# An antibody against the molybdopterin synthase sulfur carrier subunit

The surface this antibody covers on the molybdopterin synthase sulfur carrier subunit is largely hydrophobic. Target strand residues F8, L52 and L74 lie beside a tail running through P75, P76, F77 and A78. Nearby helices present R12, R41 and K44, giving the site a positively charged rim.

Target sequence: MPVTVRYFAGARAAAGVDSETRDAGTLDELVGQLVASHGERLEKVLTACSFLVDGTSTRDRSLALAPGAVVDVLPPFAGG

Starting antibody Fv: VH: QVQLVQSGAEVKKPGSSVKVSCKASGYTSDDPIDSWVRQAPGQGLEWMGRILPVFGITNYAQKFQGRVTITADKSTSTAYMELSSLRSEDTAVYYCARADDLSAYGNAMGYWGQGTTVTVSS VL: QSVLTQPPSASGTPGQRVTISCSGSSSNLGNDYVNWYQQLPGTAPKLLIYDASKRPRGVPDRFSGSKSGTSASLAISGLQSEDEADYYCAALDLSSKEVVFGGGIKLTVL

Folding the sequences together gives this model.
């Protein structure tokens, strides 16, 4: 099952879509795919954004993503 | 198109708490960010904190950490800011402000309430 | 003590171009776009410029913004008496994890 990415606030504006799906095994791999697809505007947002993985905040980019995981891209510091 | 209407002025004694409401009406984005900004008499703007109502996630300025609580009630489209242990230095106009997905970091406040004057006096 | 530095006042005459400055540090203006607010006497602030140079709907194009490094500028061309107000710059500070404002600058139109 692919990972679902949901964009919030400035990340949504930078990506140009509300959500998308990707095949990625870690958060770091996912971020790399998103930067490659959407370019430097999203890259800037992602440097300071907060991530939720299945509703739980994380700063660990090596975090393994379970099949069907939902990753929320939020404004900076939203995950606490 | 969005209008933010705040609760009325308050006079409070030191050591008490105040809770200011901010009701949104009109069209808004699905993912608003509600911030609170205050302005003491003759002074500049001071950011207090924010809430992401869809997620219930809050962030507070360090100066107010432990004294401020920001909440939202999505069913009534109303945000609240409560400030406890009031001092005379807390006398200010308190504004609510709303950002949607315009700015890169979600911190550009495009809609503002009319302000609520809170006076703290003995 | 504001985190972003603005001169306390500026002035101009009708029809002139004036520039309002804002200075910060690497943790705020070095990492974030500046936002600008206009506050007319006795009123709530109004968003004038976001993300350094973008204008919200309804803001005239005689208001423009720019940013270079840790410094930002708001320019007002064709100055009008209605532009007499306080102007604040703001940005997210990644070190303190909060939005920070300049101290505000009072613009007088002579």
């Amino acid at each position: 099952m692919p990972v679902t990415v949901r964009y919030f606030a400035g990340a949504r504006a930078a990506a140009g879509v509300d959500s998308e799906t990707r095949d990625a095994g870690t958060l770091d791999e996912l971020v790399g795919q998103l930067v490659a697809s959407h370019g430097e505007r999203l890259e800037k947002v992602l440097t300071a954004c907060s991530f939720l993985v299945d509703g739980t905040s994380t700063r660990d980019r090596s975090l393994a993503l379970a099949p069907g995981a939902v990753v929320d891209v939020l404004p900076p510091f939203a995950g606490g | 198109q969005v209008q933010l209407v705040q609760s009325g002025a308050e006079v409070k004694k030191p050591g008490s708490s105040v809770k200011v409401s901010c009701k949104a009406s009109g069209y808004t984005s699905d993912d608003p960010i509600d911030s609170w900004v205050r302005q003491a008499p003759g002074q500049g703007l001071e950011w207090m904190g924010r809430i992401l109502p869809v997620f219930g996630i809050t962030n507070y300025a360090q100066k107010f950490q432990g004294r401020v609580t920001i909440t939202a009630d999505k069913s009534t489209s109303t945000a609240y800011m409560e400030l406890s242990s009031l001092r005379s230095e807390d006398t200010a106009v308190y504004y609510c402000a709303r950002a949607d997905d315009l700015s890169a970091y979600g911190n550009a406040m495009g809609y503002w309430g009319q302000g609520t004057t809170v006076t703290v006096s003995s | 003590q504001s985190v972003l530095t603005q001169p306390p006042s500026a002035s101009g005459t009708p029809g002139q171009r004036v520039t309002i400055s804002c200075s910060g540090s690497s943790s705020n203006l070095g990492n974030d776009y500046v936002n600008w607010y206009q506050q007319l006497p006795g009123t709530a602030p109004k968003l004038l410029i976001y993300d350094a140079s973008k204008r919200p709907r309804g803001v005239p194009d005689r208001f423009s913004g720019s940013k270079s490094g840790t410094s930002a500028s708001l320019a007002i061309s064709g100055l009008q008496s209605e532009d007499e107000a306080d102007y604040y710059c703001a940005a997210l500070d990644l070190s303190s994890k909060e939005v920070v404002f300049g101290g505000g600058i009072k613009l007088t139109v002579l």

Antibody residues are labeled heavy or light, and numbering is sequential along each chain. At the start, heavy CDR-H2 covers the strands, light CDR-L3 meets the tail, and heavy D31 and D101 form salt bridges with target R12. The structures are computed rather than measured, so every effect on binding is a prediction too. Each mutant is compared with the parent sequence, meaning the best design up to that point.

## The proline-rich tail

The first mutant is heavy Y105S + light K97F. In the parent sequence, heavy Y105 rests on target A48 and P76, while light K97 touches target F77 and sits near the like-charged target R59. The mutant scores above the parent sequence, and both changes are carried forward.

Light F97 lies against target P76, F77 and A78, whereas heavy S105 only grazes the prolines. Heavy I33 and R50 gain contact with target F77, although heavy N59 loses its hydrogen bond there. Trading charge repulsion for aromatic packing is a plausible explanation, but neither change is tested alone.

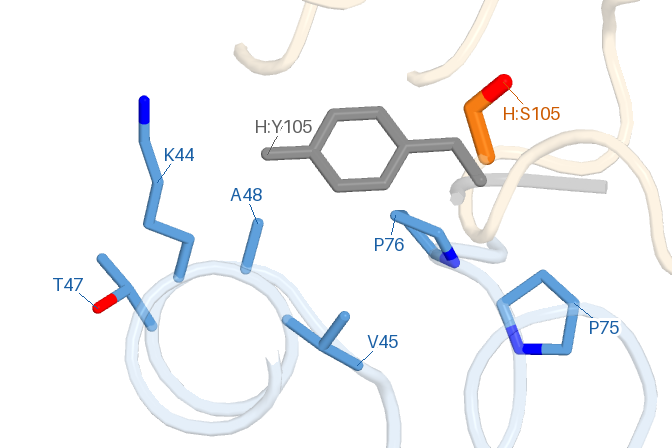
Heavy Y105S near target A48, P75 and P76, with the old side chain gray, the new one orange and target residues blue. Throughout, dashed lines are the polar contacts of just the one model drawn; the discussion ignores those that don't recur across predictions.

Heavy G106D puts an acid in CDR-H3, where the glycine just brushes target P75. This change is expected to hurt and is not kept. The aspartate packs against target P75 and hydrogen-bonds to the backbone of target G10, but heavy I33, L52 and F55 lose contact with target F77, L74 and D72, respectively. Making room for a side chain here probably disturbs more valuable packing elsewhere.

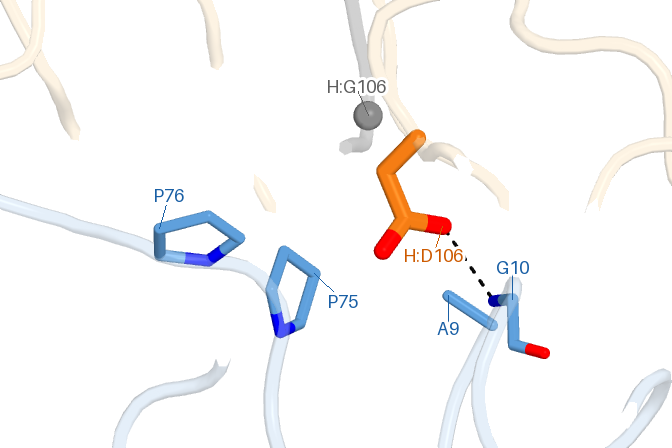
Heavy G106D beside target G10 and P75.

## The strands around target F8

Heavy D31I + heavy F55K alters two loops. Heavy D31, in CDR-H1, touches target F8, hydrogen-bonds to the backbone of A9 and pairs with R12. Heavy F55 covers target F8, L52, D72 and L74. The mutant falls far below the parent sequence. No reliable pose emerges, so its contacts are unknown. Removing a salt bridge and placing a charge on a mostly hydrophobic patch could each be costly.

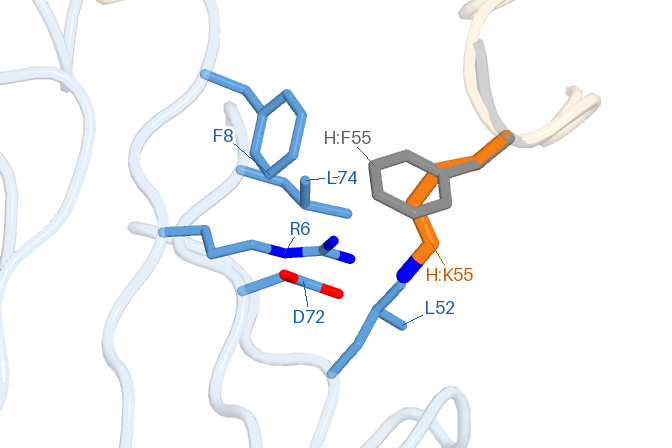
Heavy F55K laid onto the parent sequence's pose, near target F8, L52, D72 and L74.

Heavy L52F enlarges a CDR-H2 residue that touches target L74 and F77. It is expected to help, and this mutant becomes the parent sequence. The phenylalanine keeps those partners and also reaches target F8, which heavy D31 stops touching. The ring likely fills the space between strands and tail more fully than leucine does.

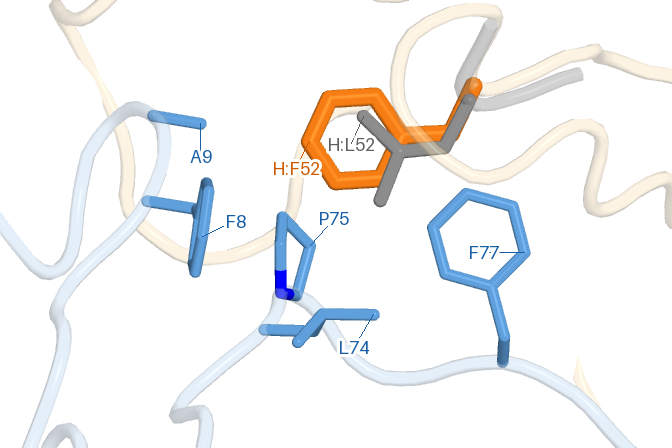
Heavy L52F among target F8, L74 and F77.

## Where the light chain meets the target

In heavy S105G + light Y33I, the serine being replaced skims target P75 and P76, and the CDR-L1 tyrosine leans on target A48. The pair scores far below the parent sequence. Heavy G105 still skims the prolines, but light I33 hardly reaches target A48, and heavy D31 shifts its packing from target A9 to F8. Losing the tyrosine ring may be responsible, though added flexibility from glycine could also matter.

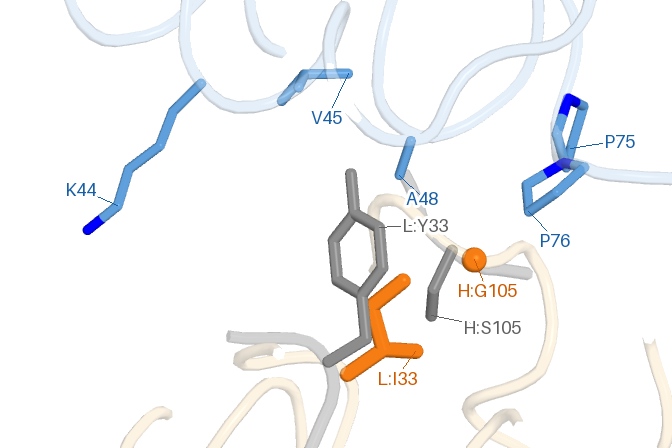
Light Y33I + heavy S105G near target A48, P75 and P76.

Light F97H swaps the ring that now contacts target R59, P76, F77 and A78 for a smaller, more polar one. The change is expected to hurt greatly, and the antibody cannot be placed with confidence. By inference, this position prefers a hydrophobic face against the tail, which also fits the earlier replacement of lysine.

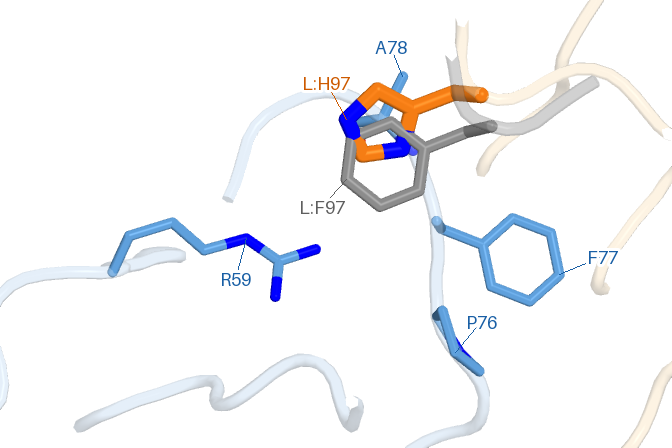
Light F97H laid onto the parent sequence's pose, beside target R59, P76, F77 and A78.

## CDR-H3 and the helices

Next comes heavy L102G + heavy A104L. Heavy L102 has no consistent target partner, while heavy A104 nestles against target G10 and V45. This mutant scores below the parent sequence. Heavy L104 retains target V45 but loses G10, and heavy G102 makes only glancing contact with target R41. This pair alone cannot show which change is responsible.

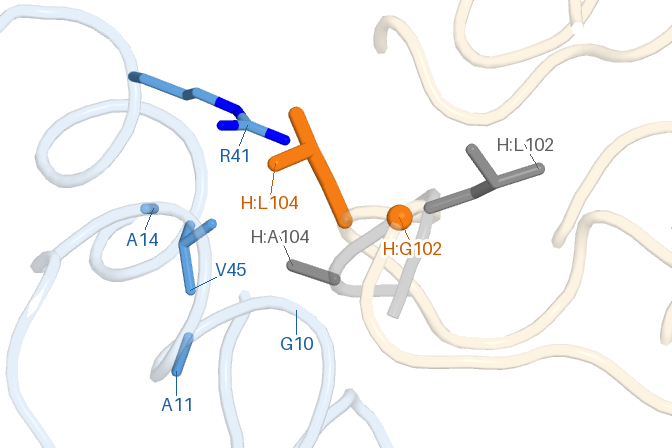
Heavy A104L + heavy L102G near target G10, R41 and V45.

Heavy A104L by itself replaces the methyl group that touches target G10 and V45. It too is expected to hurt. The leucine again contacts target V45 without G10, and the rest of the interface holds. The space beside these helices seems to suit a very small side chain.

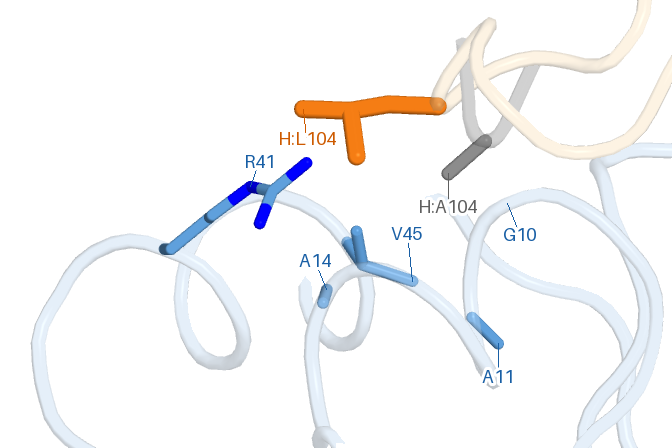
Heavy A104L beside target G10 and V45.

Heavy L102G alone removes a side chain with no lasting hold on the target. The mutant comes in below the parent sequence. Glycine finds no partner either, so direct contacts do not explain the result. Heavy A104 does lose target V45, suggesting that the leucine helps maintain the loop's shape.

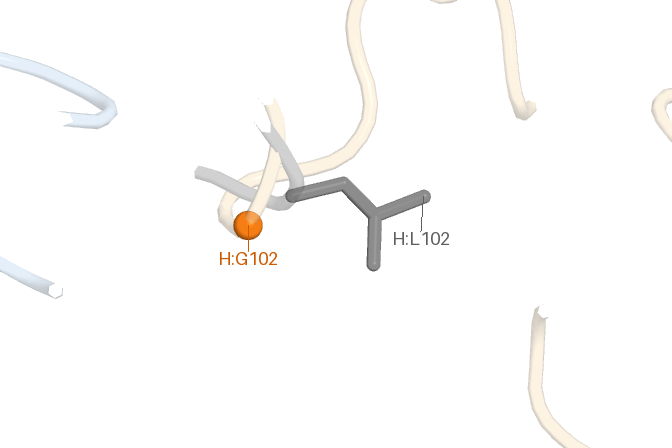
Heavy L102G, with no target residue close enough to be drawn.

## Around target R12 and the neighboring strands

Heavy D31E + heavy S103R lengthens an acid and adds a positive charge. Heavy D31 packs against target A9, hydrogen-bonds to its backbone and pairs with target R12; heavy S103 lightly touches target G10. Together the changes score far below the parent sequence, with no dependable pose. Glutamate may be too long for the aspartate's geometry, or arginine may crowd the helix and repel target R12.

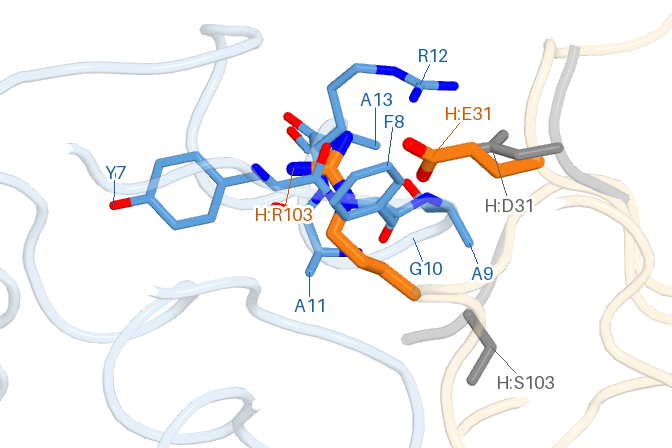
Heavy D31E + heavy S103R laid onto the parent sequence's pose, near target A9, G10 and R12.

Both changes in heavy R50Q + heavy F55T fall in CDR-H2. Heavy R50 hydrogen-bonds to the backbone of target P76 and lies against F77, while heavy F55 covers the target's strand patch. A large penalty is predicted. Neither new residue holds a steady contact, the pose shifts, and heavy I33, heavy F52 and light L94 each lose some packing. The original residues probably help seat the antibody, though their shares cannot be separated.

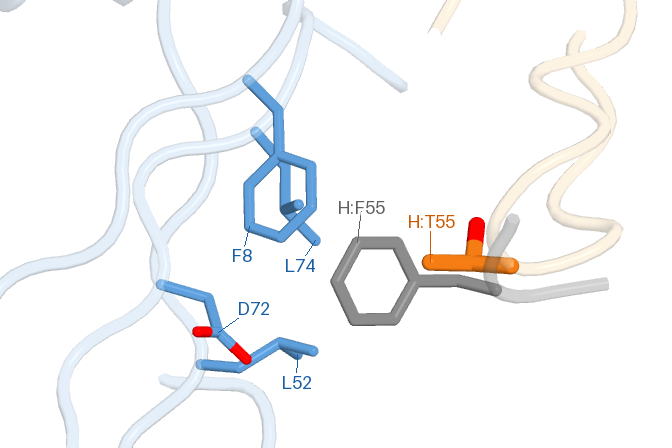
Heavy F55T opposite target F8, L52, D72 and L74.

## The helical edge

Heavy A104P places proline where alanine meets target G10 and V45. The mutant scores far below the parent sequence and yields no trustworthy pose. Proline restricts the backbone and lacks an amide hydrogen, so it may distort CDR-H3. Taken with the leucine result, this suggests that both size and backbone geometry matter here.

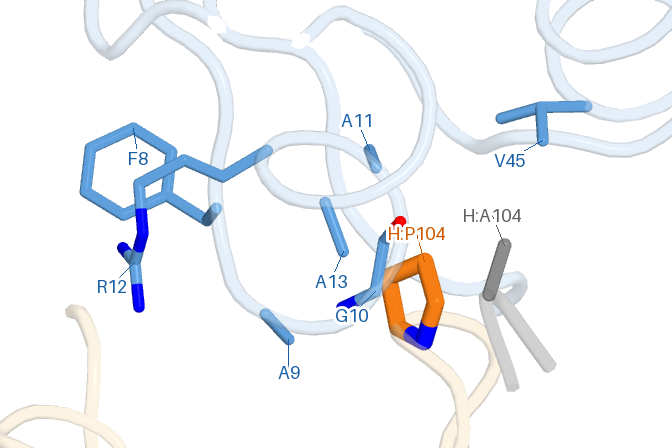
Heavy A104P laid onto the parent sequence's pose, near target G10 and V45.

Light Y33V shortens the side chain resting on target A48. It is expected to hurt badly. Valine makes no stable contact, light L94 also loses target A48, and heavy A104 loses target V45. Isoleucine and valine both fall short here, so the tyrosine's reach likely matters more than hydrophobicity alone, and it may support neighboring loops.

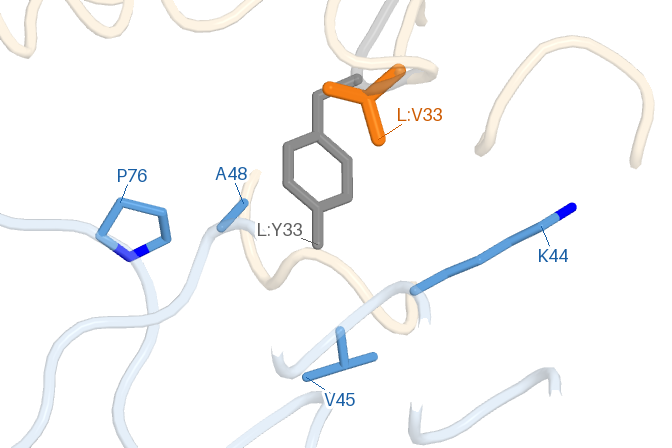
Light Y33V near target K44, V45 and A48.

Heavy D31G strips away the side chain that engages target A9 and R12. The result lies far below the parent sequence. Glycine has no persistent contact, and the antibody adopts a different pose. This isolated change suggests that the aspartate helps fix the antibody's orientation, consistent with the paired mutants carrying isoleucine or glutamate here.

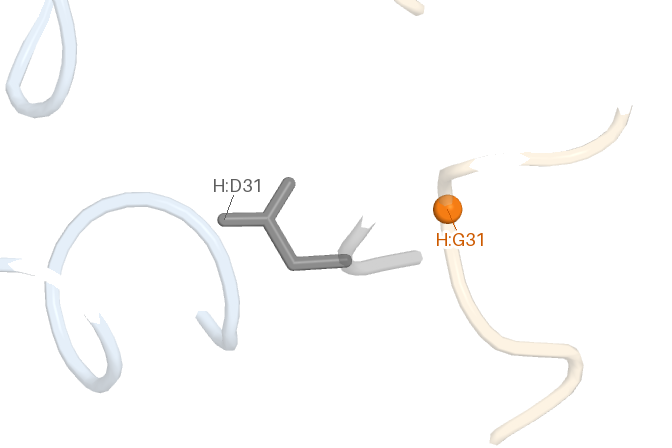
Heavy D31G, with the old antibody laid onto the new pose and no target residue close enough to be drawn.

Heavy F52L + heavy D101S restores the original leucine and removes a CDR-H3 acid. Heavy F52 touches target F8, L74 and F77, while heavy D101 rests on target A9 and pairs with R12. The mutant scores far below the parent sequence. Heavy L52 keeps only target L74, and heavy S101 merely grazes target A9, R12 and A13. Leucine already scored below phenylalanine, but the larger drop here suggests that losing the salt bridge adds a cost.

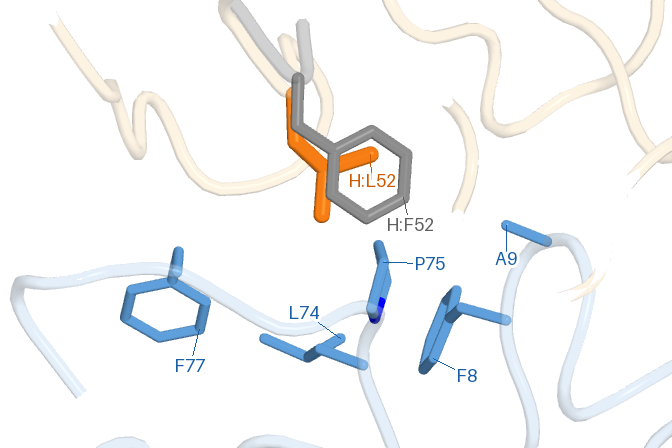
Heavy F52L among target F8, L74 and F77.

## The whole interface

The best design carries heavy L52F + heavy Y105S + light K97F. It scores far above the starting antibody, and its interface is predicted with moderate confidence.

Final sequence: VH: QVQLVQSGAEVKKPGSSVKVSCKASGYTSDDPIDSWVRQAPGQGLEWMGRIFPVFGITNYAQKFQGRVTITADKSTSTAYMELSSLRSEDTAVYYCARADDLSASGNAMGYWGQGTTVTVSS VL: QSVLTQPPSASGTPGQRVTISCSGSSSNLGNDYVNWYQQLPGTAPKLLIYDASKRPRGVPDRFSGSKSGTSASLAISGLQSEDEADYYCAALDLSSFEVVFGGGIKLTVL

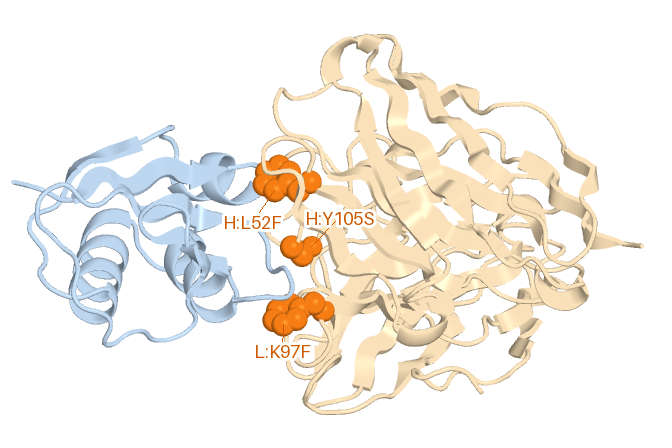
The final complex, with the target pale blue, the antibody pale orange and side chains that differ from the start as orange spheres.

The predictions favor aromatic rings over this target's hydrophobic surface: phenylalanine at heavy 52 on the strands, phenylalanine at light 97 along the tail, and tyrosine at light 33 against target A48. Heavy F55 and R50 also appear worth keeping, although that evidence comes from paired changes. Target R12 is best met by aspartate at heavy 31 and probably at heavy 101.

In CDR-H3, the predictions favor small residues facing the target, with alanine at heavy 104, glycine at heavy 106 and serine acceptable at heavy 105. They argue against adding bulk at heavy 104 or 106, placing proline at heavy 104, or making the favored rings smaller or more polar. They also caution against trimming a residue such as heavy L102 to glycine merely because it does not touch the target.